A binder for this AraC-family transcriptional regulator from Prevotellaceae faced a surface of mixed chemistry. Its helices present arginines and polar side chains alongside tyrosines and small alanines, so a partner must cover nonpolar surface while still satisfying the charges and hydrogen-bonding groups nearby. All structures and binding outcomes here were computed, not measured.

The target sequence: MATGKYQITELKKCTADYRNILGDERKDELHDRIMEIIVDDKKYRDKDYTASKLAADLGTNCRYISAVMTERFHTNFNGLMNKHRIDEAKTLLAEEEYRDKSISEIGEMVGFGTRQAFYASFYRFLNTTPREFRVKHLGPKKRKRYSKKA

The starting design, a 92-residue minibinder: GEEDEEDEEDEEYEKIWQKAWKLFQEFVKENKDEFELLFKELAAENFEDRKDRERARERIFEEAFYREFLKFFRILFKEEMKERKEKEEEED

Folding the sequences together gives this model.
């Protein structure tokens, strides 16, 4: 009774081995390749780069990309793209070298298609506007020095 | 001079953005139950498993919140620009 019909250990071993090996290693590989394309190759700067193009570049499908985004990045494709766009925008807005670039120009440089999208994403991640962020880090713009001609 | 004109346009955009944000937060506060119902419906449509709904809930809320804010901002921005044009025409 307890010996001849007991198969639960056999079923558990088979199921556990398959899921542990195939799922996690594959997802980790795709995670690393996604980071390479989006971050290292700076595809976040491309306003026309889509999840479908990422799937094609990786030889996979959008469903699998979506699963990896959720399980490894804890976001969706657009959230990942915008995170890296905002990370670079923070750097540019805090640099004196870029002080004379308009807010719209900074947004375009990092991959946003509109000022509205840039403002919304920046506010979402940092709870402030890009203009306020720059003023806090660099101060207000310097006035021109033309007083000696007066 | 010319650089100062672009800064003035950015400053104007900034003022409208901040106004819209304040007004939208007041609107959400006044319509709390409608927004909660909206978020429950969105979570149910996207996830059938309760556990998945709870894990995705904050992300879904945040995305829906900013999507609705952008709709609100577009309306307010058009109204503010229309009022600006009307004032300029009245002042000659």
């Amino acid at each position: 009774m307890a010996t001849g019909k007991y198969q639960i250990t056999e079923l558990k071993k088979c199921t556990a081995d398959y899921r542990n090996i195939l799922g996690d290693e594959r997802k980790d590989e795709l995670h690393d390749r996604i980071m390479e394309i989006i971050v290292d190759d700076k595809k976040y700067r491309d306003k026309d780069y889509t999840a479908s193009k990422l799937a094609a570049d990786l030889g996979t499908n959008c469903r699998y990309i979506s699963a990896v985004m959720t399980e490894r990045f804890h976001t969706n494709f657009n959230g990942l793209m915008n995170k890296h766009r905002i990370d670079e925008a923070k750097t540019l807005l805090a640099e004196e070298e870029y002080r004379d670039k308009s807010i719209s120009e900074i947004g375009e440089m990092v991959g946003f298609g509109t000022r509205q999208a840039f403002y919304a994403s920046f506010y979402r991640f940092l709870n402030t506007t890009p203009r306020e962020f720059r003023v806090k880090h660099l101060g207000p713009k310097k006035r021109k020095r033309y007083s000696k001609k007066a | 001079g010319e650089e100062d004109e672009e800064d003035e346009e950015d400053e104007e955009y900034e003022k409208i953005w901040q106004k819209a944000w304040k007004l939208f937060q007041e609107f959400v506060k006044e319509n709390k139950d409608e927004f909660e119902l909206l978020f429950k419906e969105l979570a149910a449509e996207n996830f059938e498993d309760r556990k998945d709904r709870e894990r995705a809930r904050e992300r879904i809320f945040e995305e829906a919140f900013y999507r609705e804010f952008l709709k609100f901002f577009r309306i307010l921005f058009k109204e503010e620009m229309k009022e600006r044009k009307e004032k300029e025409e009245e002042e000659d």

The binder reached the target with two helices. On helix 1, Y13, W17 and W21 lay against the target's Y119, A120 and Y123 region, while helix 2 ran past the target's T75, R124 and Q116. Every replacement was made in the binder, and each mutant was built on and compared with the best design so far, called the reference.

Carrying E6G/W17D/F73K, the binder formed a predicted interaction far weaker than that of the starting reference. It could not be placed reliably, so its new contacts are unknown. W17 had covered the target's Y119 and A120, F73 had rested on its Q116, and E6 had only grazed its S102. Exchanging two aromatic rings for charges probably removed useful nonpolar surface, though glycine may also have loosened helix 1.

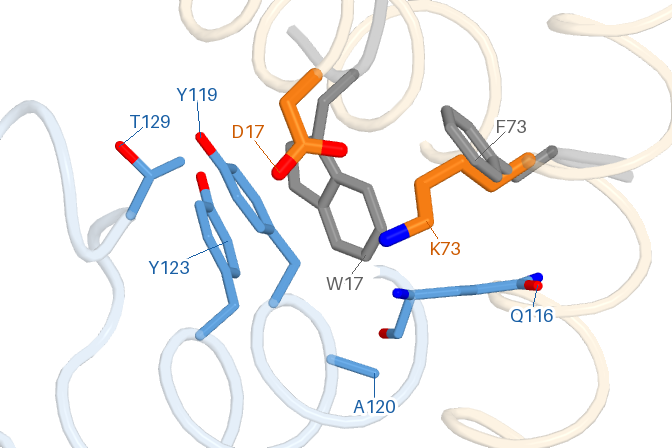
W17D and F73K, overlaid on the earlier pose near the target's Q116, Y119, A120 and Y123, with old side chains gray, new ones orange and target residues blue. Throughout, dashed lines are the polar contacts of just the one model drawn; the text counts only contacts that most of the models share.

Following E6F/E9L/L70N, predicted binding was reduced. F6 settled against the target's S102, and L9, like the glutamate before it, only brushed the target's R115. On helix 2, L70 had fitted against the target's Q116 and A120, whereas N70 made a backbone hydrogen bond with Q116 and left A120. The pose shifted, and the binder's W17 also moved off A120, onto Y123. An alanine methyl offers an amide no partner, so poorer cover of that patch is a plausible cause.

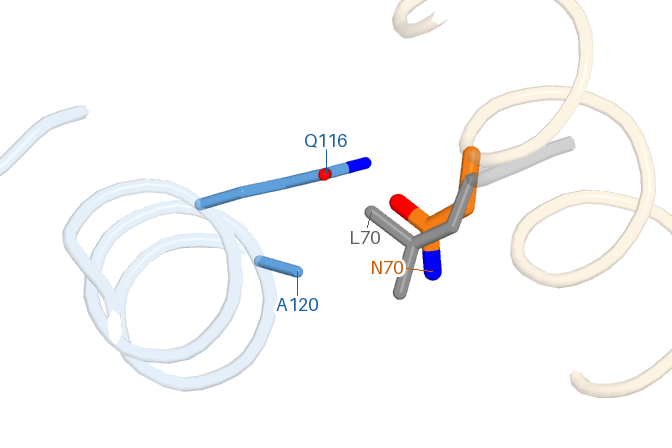
L70N beside the target's Q116 and A120.

The predicted affinity of the E14N/R59F/R74L mutant came out far behind the reference, and no trustworthy pose emerged. E14 had hydrogen-bonded to the target's Y119 and T129, while R59 and R74 had leaned on its T75 and Q116. Asparagine is shorter than glutamate and uncharged, and the other replacements put hydrocarbon beside polar groups. Any of these could have contributed.

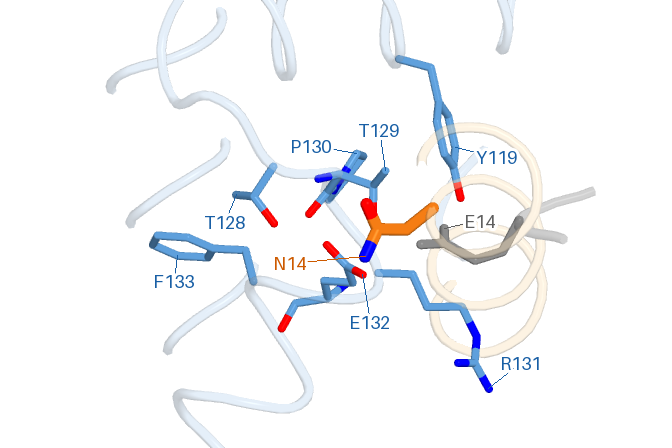
E14N, overlaid on the earlier pose near the target's Y119, T129, R131 and E132.

With Y13F/Y66F, the modelled interaction was stronger, and this mutant became the reference. Each replacement removed a hydroxyl and kept the ring. On helix 1, F13 retained the target's R115 and Y119 and added Q116. On helix 2, where Y66 had touched the target's R124, F66 also reached A120 and Y123. The pose shifted, and the binder's D10 gained a hydrogen bond to the backbone of the target's I103. Burying a hydroxyl without a partner is costly, so the plain rings may have nestled in more easily, although their separate contributions are unknown.

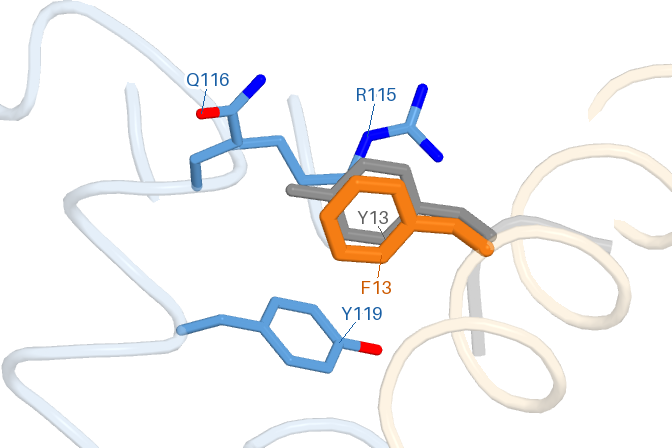
Y13F among the target's R115, Q116 and Y119, with the old binder overlaid on the new pose.

After E45R/E79R, predicted binding was reduced. E45, on helix 1, had lain against the target's K13, and E79, on helix 2, had skimmed its M1 and A2. Neither arginine held a lasting contact, and the pose moved. Reversing a charge next to a lysine could have turned attraction into repulsion.

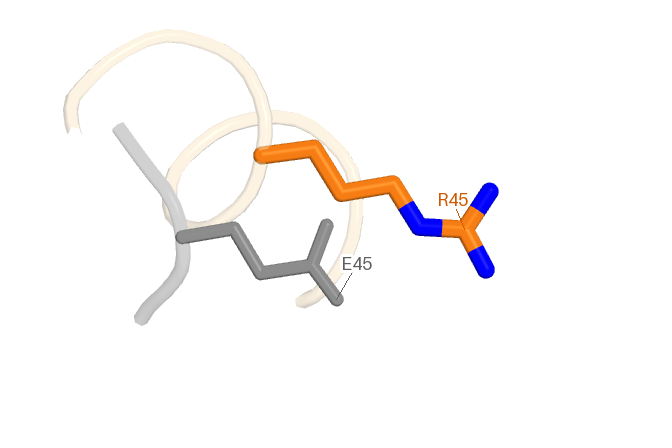
E45R, with the old binder overlaid on the new pose and no target residue near enough to draw.

In predicted affinity, D4S/A56S/R59E came out about even with the reference, which stayed in place. S4 gave up a faint contact with the target's R143, and position 56 was disengaged before and after. E59 kept the arginine's contact with the target's T75, added a hydrogen bond to it, and engaged the target's R124 through a salt bridge and a backbone hydrogen bond. An acid is a natural neighbor for arginine, yet these attractive contacts brought no net gain in this combination.

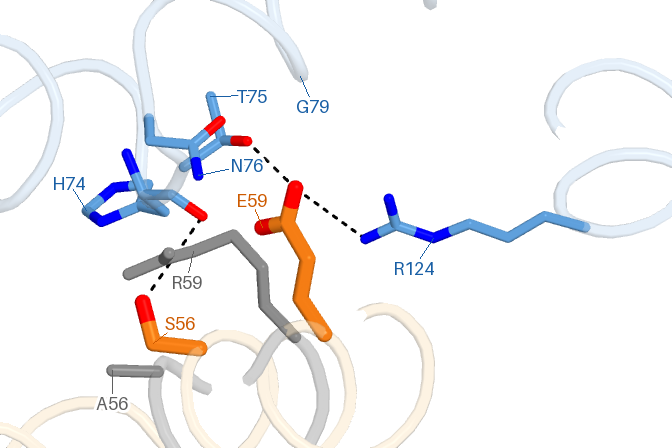
R59E and A56S near the target's H74, T75, N76 and R124.

Carrying E9K/E41Q/E45H, the binder made a weaker predicted interaction than the reference. Position 9 still only brushed the target's R115, position 41 remained free, and H45 lost the glutamate's contact with the target's K13. Elsewhere the binder's E6 gained a salt bridge to the target's R115, while its E62 fitted less closely against R124. All three replacements removed negative charge, which may have mattered near these basic residues.

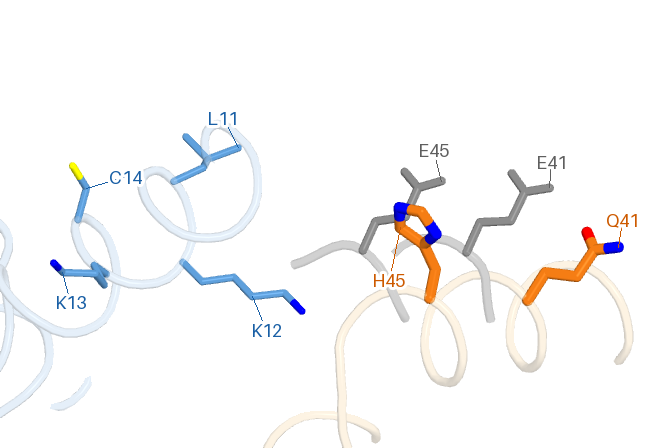
E45H and E41Q near the target's L11, K12, K13 and C14.

Following E45F/F73L, modelled binding fell sharply. F45 left the target's K13 and only grazed its Y18. L73 still met the target's Q116, though with a smaller side chain, and the binder's E63 lost its hydrogen bond to the target's N76. Arginine, histidine and phenylalanine at position 45 had now each lost K13 in a mutant predicted to be weaker. That pattern argued for glutamate, although each came with other replacements.

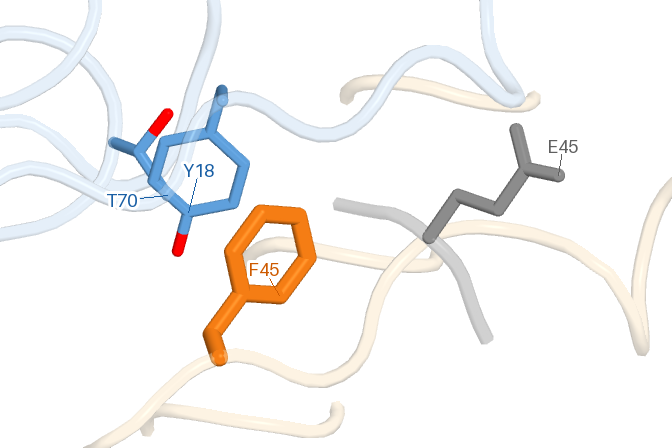
E45F near the target's Y18 and T70, with the old binder overlaid on the new pose.

The computed affinity of E2D/W17F/R59E came out far ahead, and this mutant became the reference. Position 2 made no lasting contact with either acid. W17 had spanned the target's Y119, A120 and Y123; the smaller F17 kept both tyrosines and exchanged A120 for T129. E59 again paired with the target's R124 while resting on T75. The pose shifted, bringing the binder's R53, A56 and I60 against the target's E71, H74 and T75, respectively.

Because R59E had earlier appeared in a mutant that made no difference, the new salt bridge was probably not the whole explanation. The smaller ring may have let helix 2 seat more fully, but no mutant tested W17F alone.

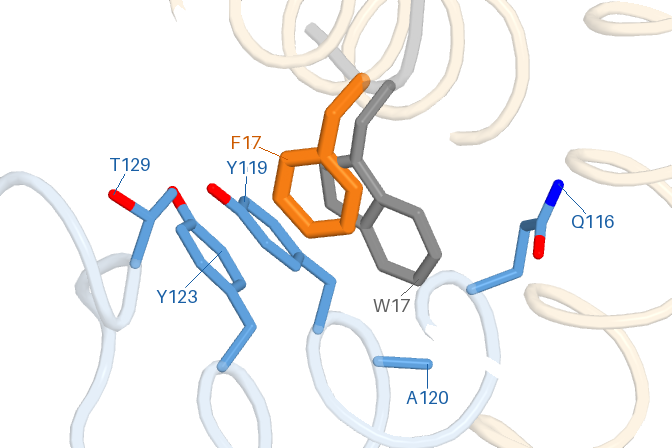
W17F among the target's Y119, A120, Y123 and T129.

With A44E/E54D, the predicted interaction roughly matched that of the reference, which was retained. Neither position, one on each helix, engaged the target before or after. The binder's R53 lost its close fit against the target's E71 at no apparent cost.

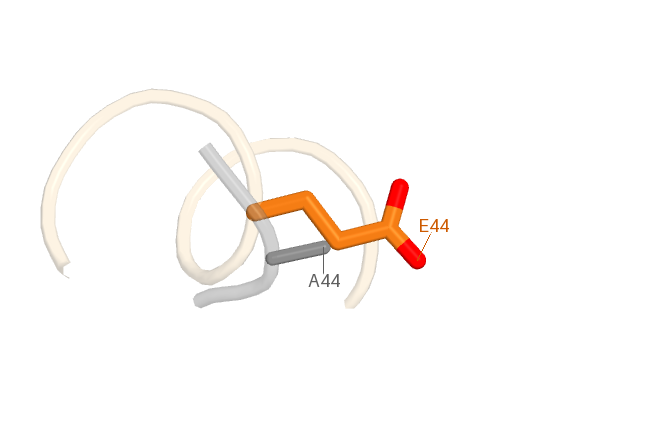
A44E, with no target residue near enough to draw.

After G1S/D4S/E11A, predicted binding was essentially unaltered, and the reference stood. The two serines sat in the opening loop, clear of the target. A11, on helix 1, gave up a salt bridge to the target's R131. That pair seemed dispensable, perhaps because water competes well for exposed charges.

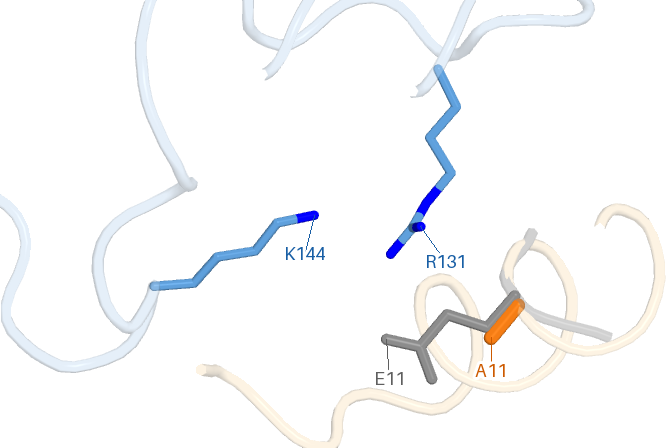
E11A near the target's R131 and K144.

Set against the reference, I60R/L70W came out far behind in predicted affinity, with no dependable placement on the target. I60 had lain against the target's T75 and N76, and L70 against its Q116, A117 and A120. Both new side chains were much larger, so crowding is a reasonable inference, and R60 also brought charge into a close contact. Together with L70N, this suggested that position 70 suited a medium-sized hydrocarbon.

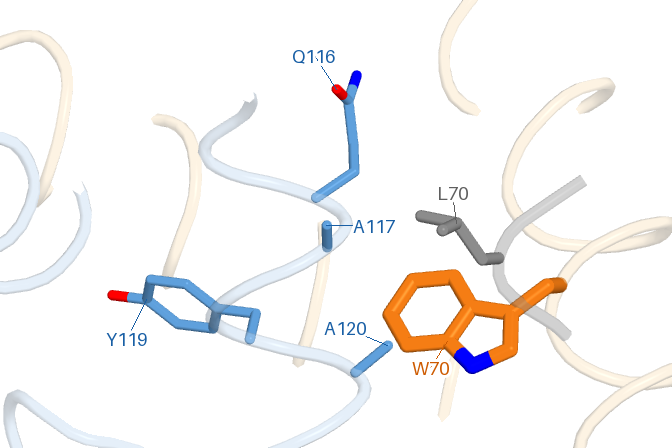
L70W beside the target's Q116, A117, Y119 and A120.

Carrying E14D/A56S, the binder formed a far weaker modelled interaction. D14, one methylene shorter than glutamate, kept the hydrogen bond to the target's T129 but lost the one to Y119. S56 no longer touched the target's H74. The pose shifted, separating the binder's F27 and E34 from the target's I8, and its R53 from E71. A56S had been tolerated earlier, when position 56 made no contact; against H74, a hydroxyl may have been less welcome.

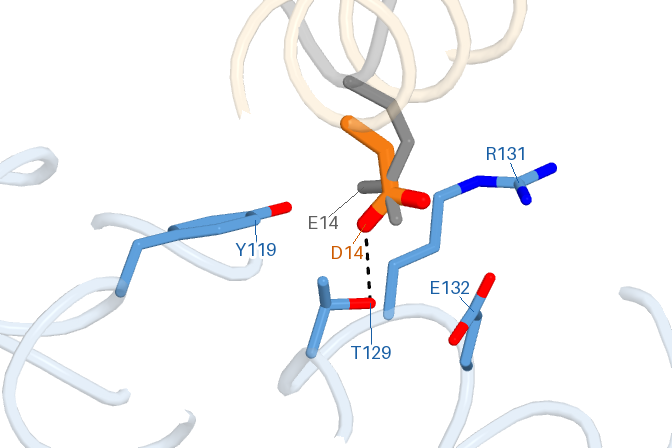
E14D near the target's Y119, T129, R131 and E132.

Following E11A/E62D, predicted binding was greatly reduced. A11 again lacked the salt bridge to the target's R131, a loss already tolerated, so suspicion fell on position 62 in helix 2. E62 had both lain along the target's R124 and formed a salt bridge with it, whereas D62 scarcely reached it. Contacts with the target's I8 and N78 also disappeared. The charge was unchanged, which suggested that side-chain length mattered here.

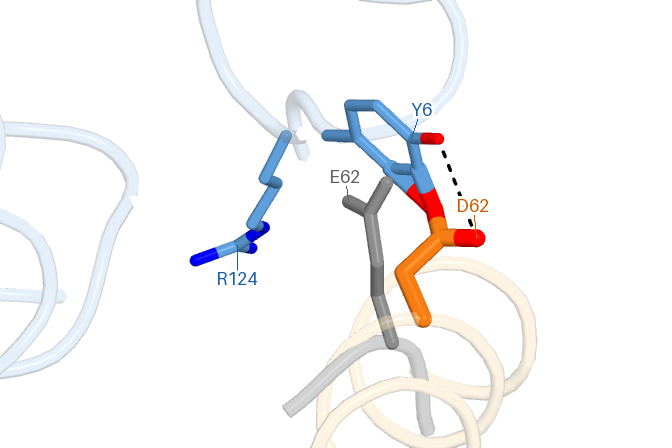
E62D near the target's R124 and Y6, with the old binder overlaid on the new pose.

The predicted affinity of E11A/E14D came out about even, leaving the reference unchanged. A11 touched the target's R131 without a salt bridge, and this time D14 kept the hydrogen bonds to both Y119 and T129. The binder's F17 also reached the target's A120, and its Q18 hydrogen-bonded to E132. Aspartate could therefore serve at position 14, which pointed to A56S, or the pairing, as the trouble in E14D/A56S.

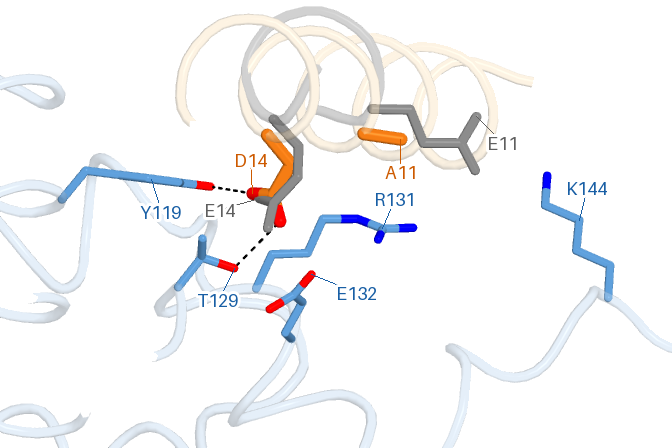
E14D and E11A near the target's Y119, T129, R131 and E132.

With F47Q/E59Q/F69Y, the computed interaction was far weaker than that of the reference. Q47, in the loop between the helices, lost the ring's contact with the target's T70. Q59 still hydrogen-bonded to the target's R124 but could not form a salt bridge. Y69 left the target's A120, perhaps because its hydroxyl fitted poorly there, and the binder's R74 let go of the target's T114 and Q116. With losses so widespread, no single replacement could be blamed.

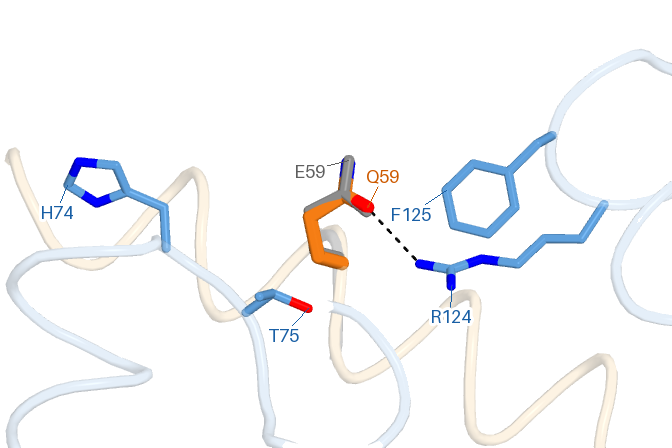
E59Q near the target's H74, T75, R124 and F125.

After E11A/E14D/E58S, predicted binding was about the same, and the reference was kept. D14 again held the target's Y119 and T129, A11 only brushed its R131, and position 58 stayed out of contact. The binder's E34 and E68 slipped off the target's I8, and E68 lost a hydrogen bond to the backbone of T9. These losses were apparently tolerable or offset by gains at the target's A120 and E132.

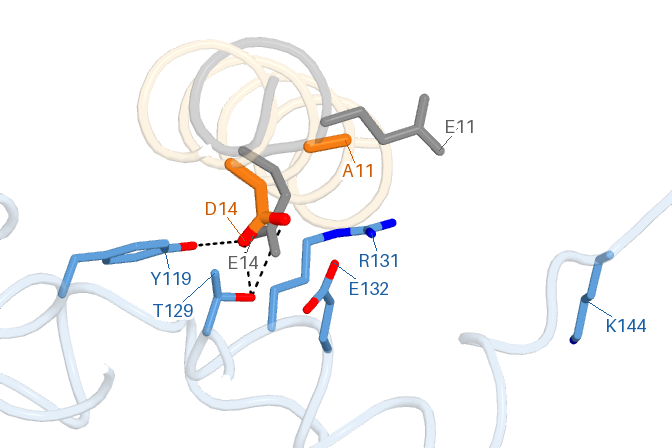
E14D and E11A beside the target's Y119, T129, R131 and E132.

In modelled affinity, E3L/E58S came out level with the reference and was not carried forward. L3, in the opening loop, made only glancing contact with the target's K141 and R143, while S58 again touched nothing steadily. Such slight contact presumably buried too little of the leucine to help.

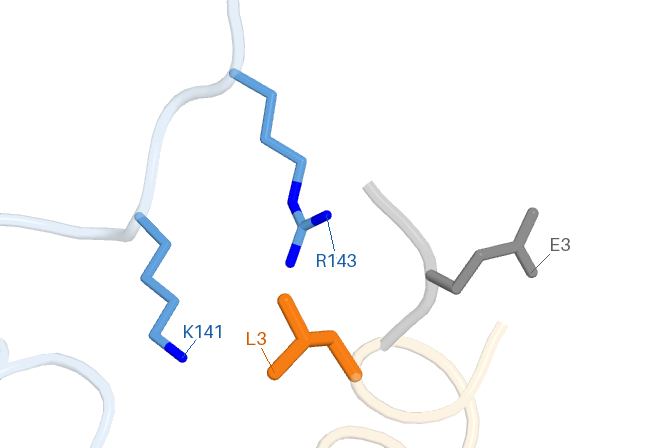
E3L near the target's K141 and R143, with the old binder overlaid on the new pose.

The best design overall thus carried E2D/Y13F/W17F/R59E/Y66F. It was predicted to bind far better than the starting design, through a confidently modelled interface.

Its sequence: GDEDEEDEEDEEFEKIFQKAWKLFQEFVKENKDEFELLFKELAAENFEDRKDRERAREEIFEEAFFREFLKFFRILFKEEMKERKEKEEEED

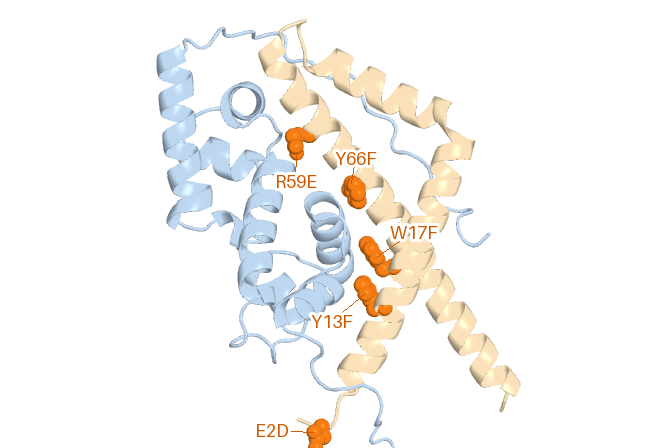
The final complex, with the target pale blue, the binder pale orange and side chains that differ from the start as orange spheres.

The predictions favored a nonpolar core over the target's helix from Q116 to Y123: phenylalanine at binder positions 13, 17, 66, 69 and 73, and leucine at 70. Beside it, they favored acids facing the target's R124, with glutamate at binder position 59 and especially at 62, where its reach appeared to count. Binder position 14 accepted either acid as long as it hydrogen-bonded to the target's Y119 and T129. Alanine at 56 and isoleucine at 60 suited the target's H74 to N76 loop, and keeping the binder's E45 and F47 was the safer choice. Its F24, F27 and F72 also covered the target's Y6 region but were never varied.

Most of these preferences were inferred from grouped replacements. On that evidence, the predictions disfavored charged or polar groups in the core, extra bulk at binder positions 60 and 70, a hydroxyl at 56 once it met the target's H74, and a shortened acid at 62. The binder's first few residues and its positions 11, 44, 54 and 58 tolerated the replacements tried, with little predicted gain or loss.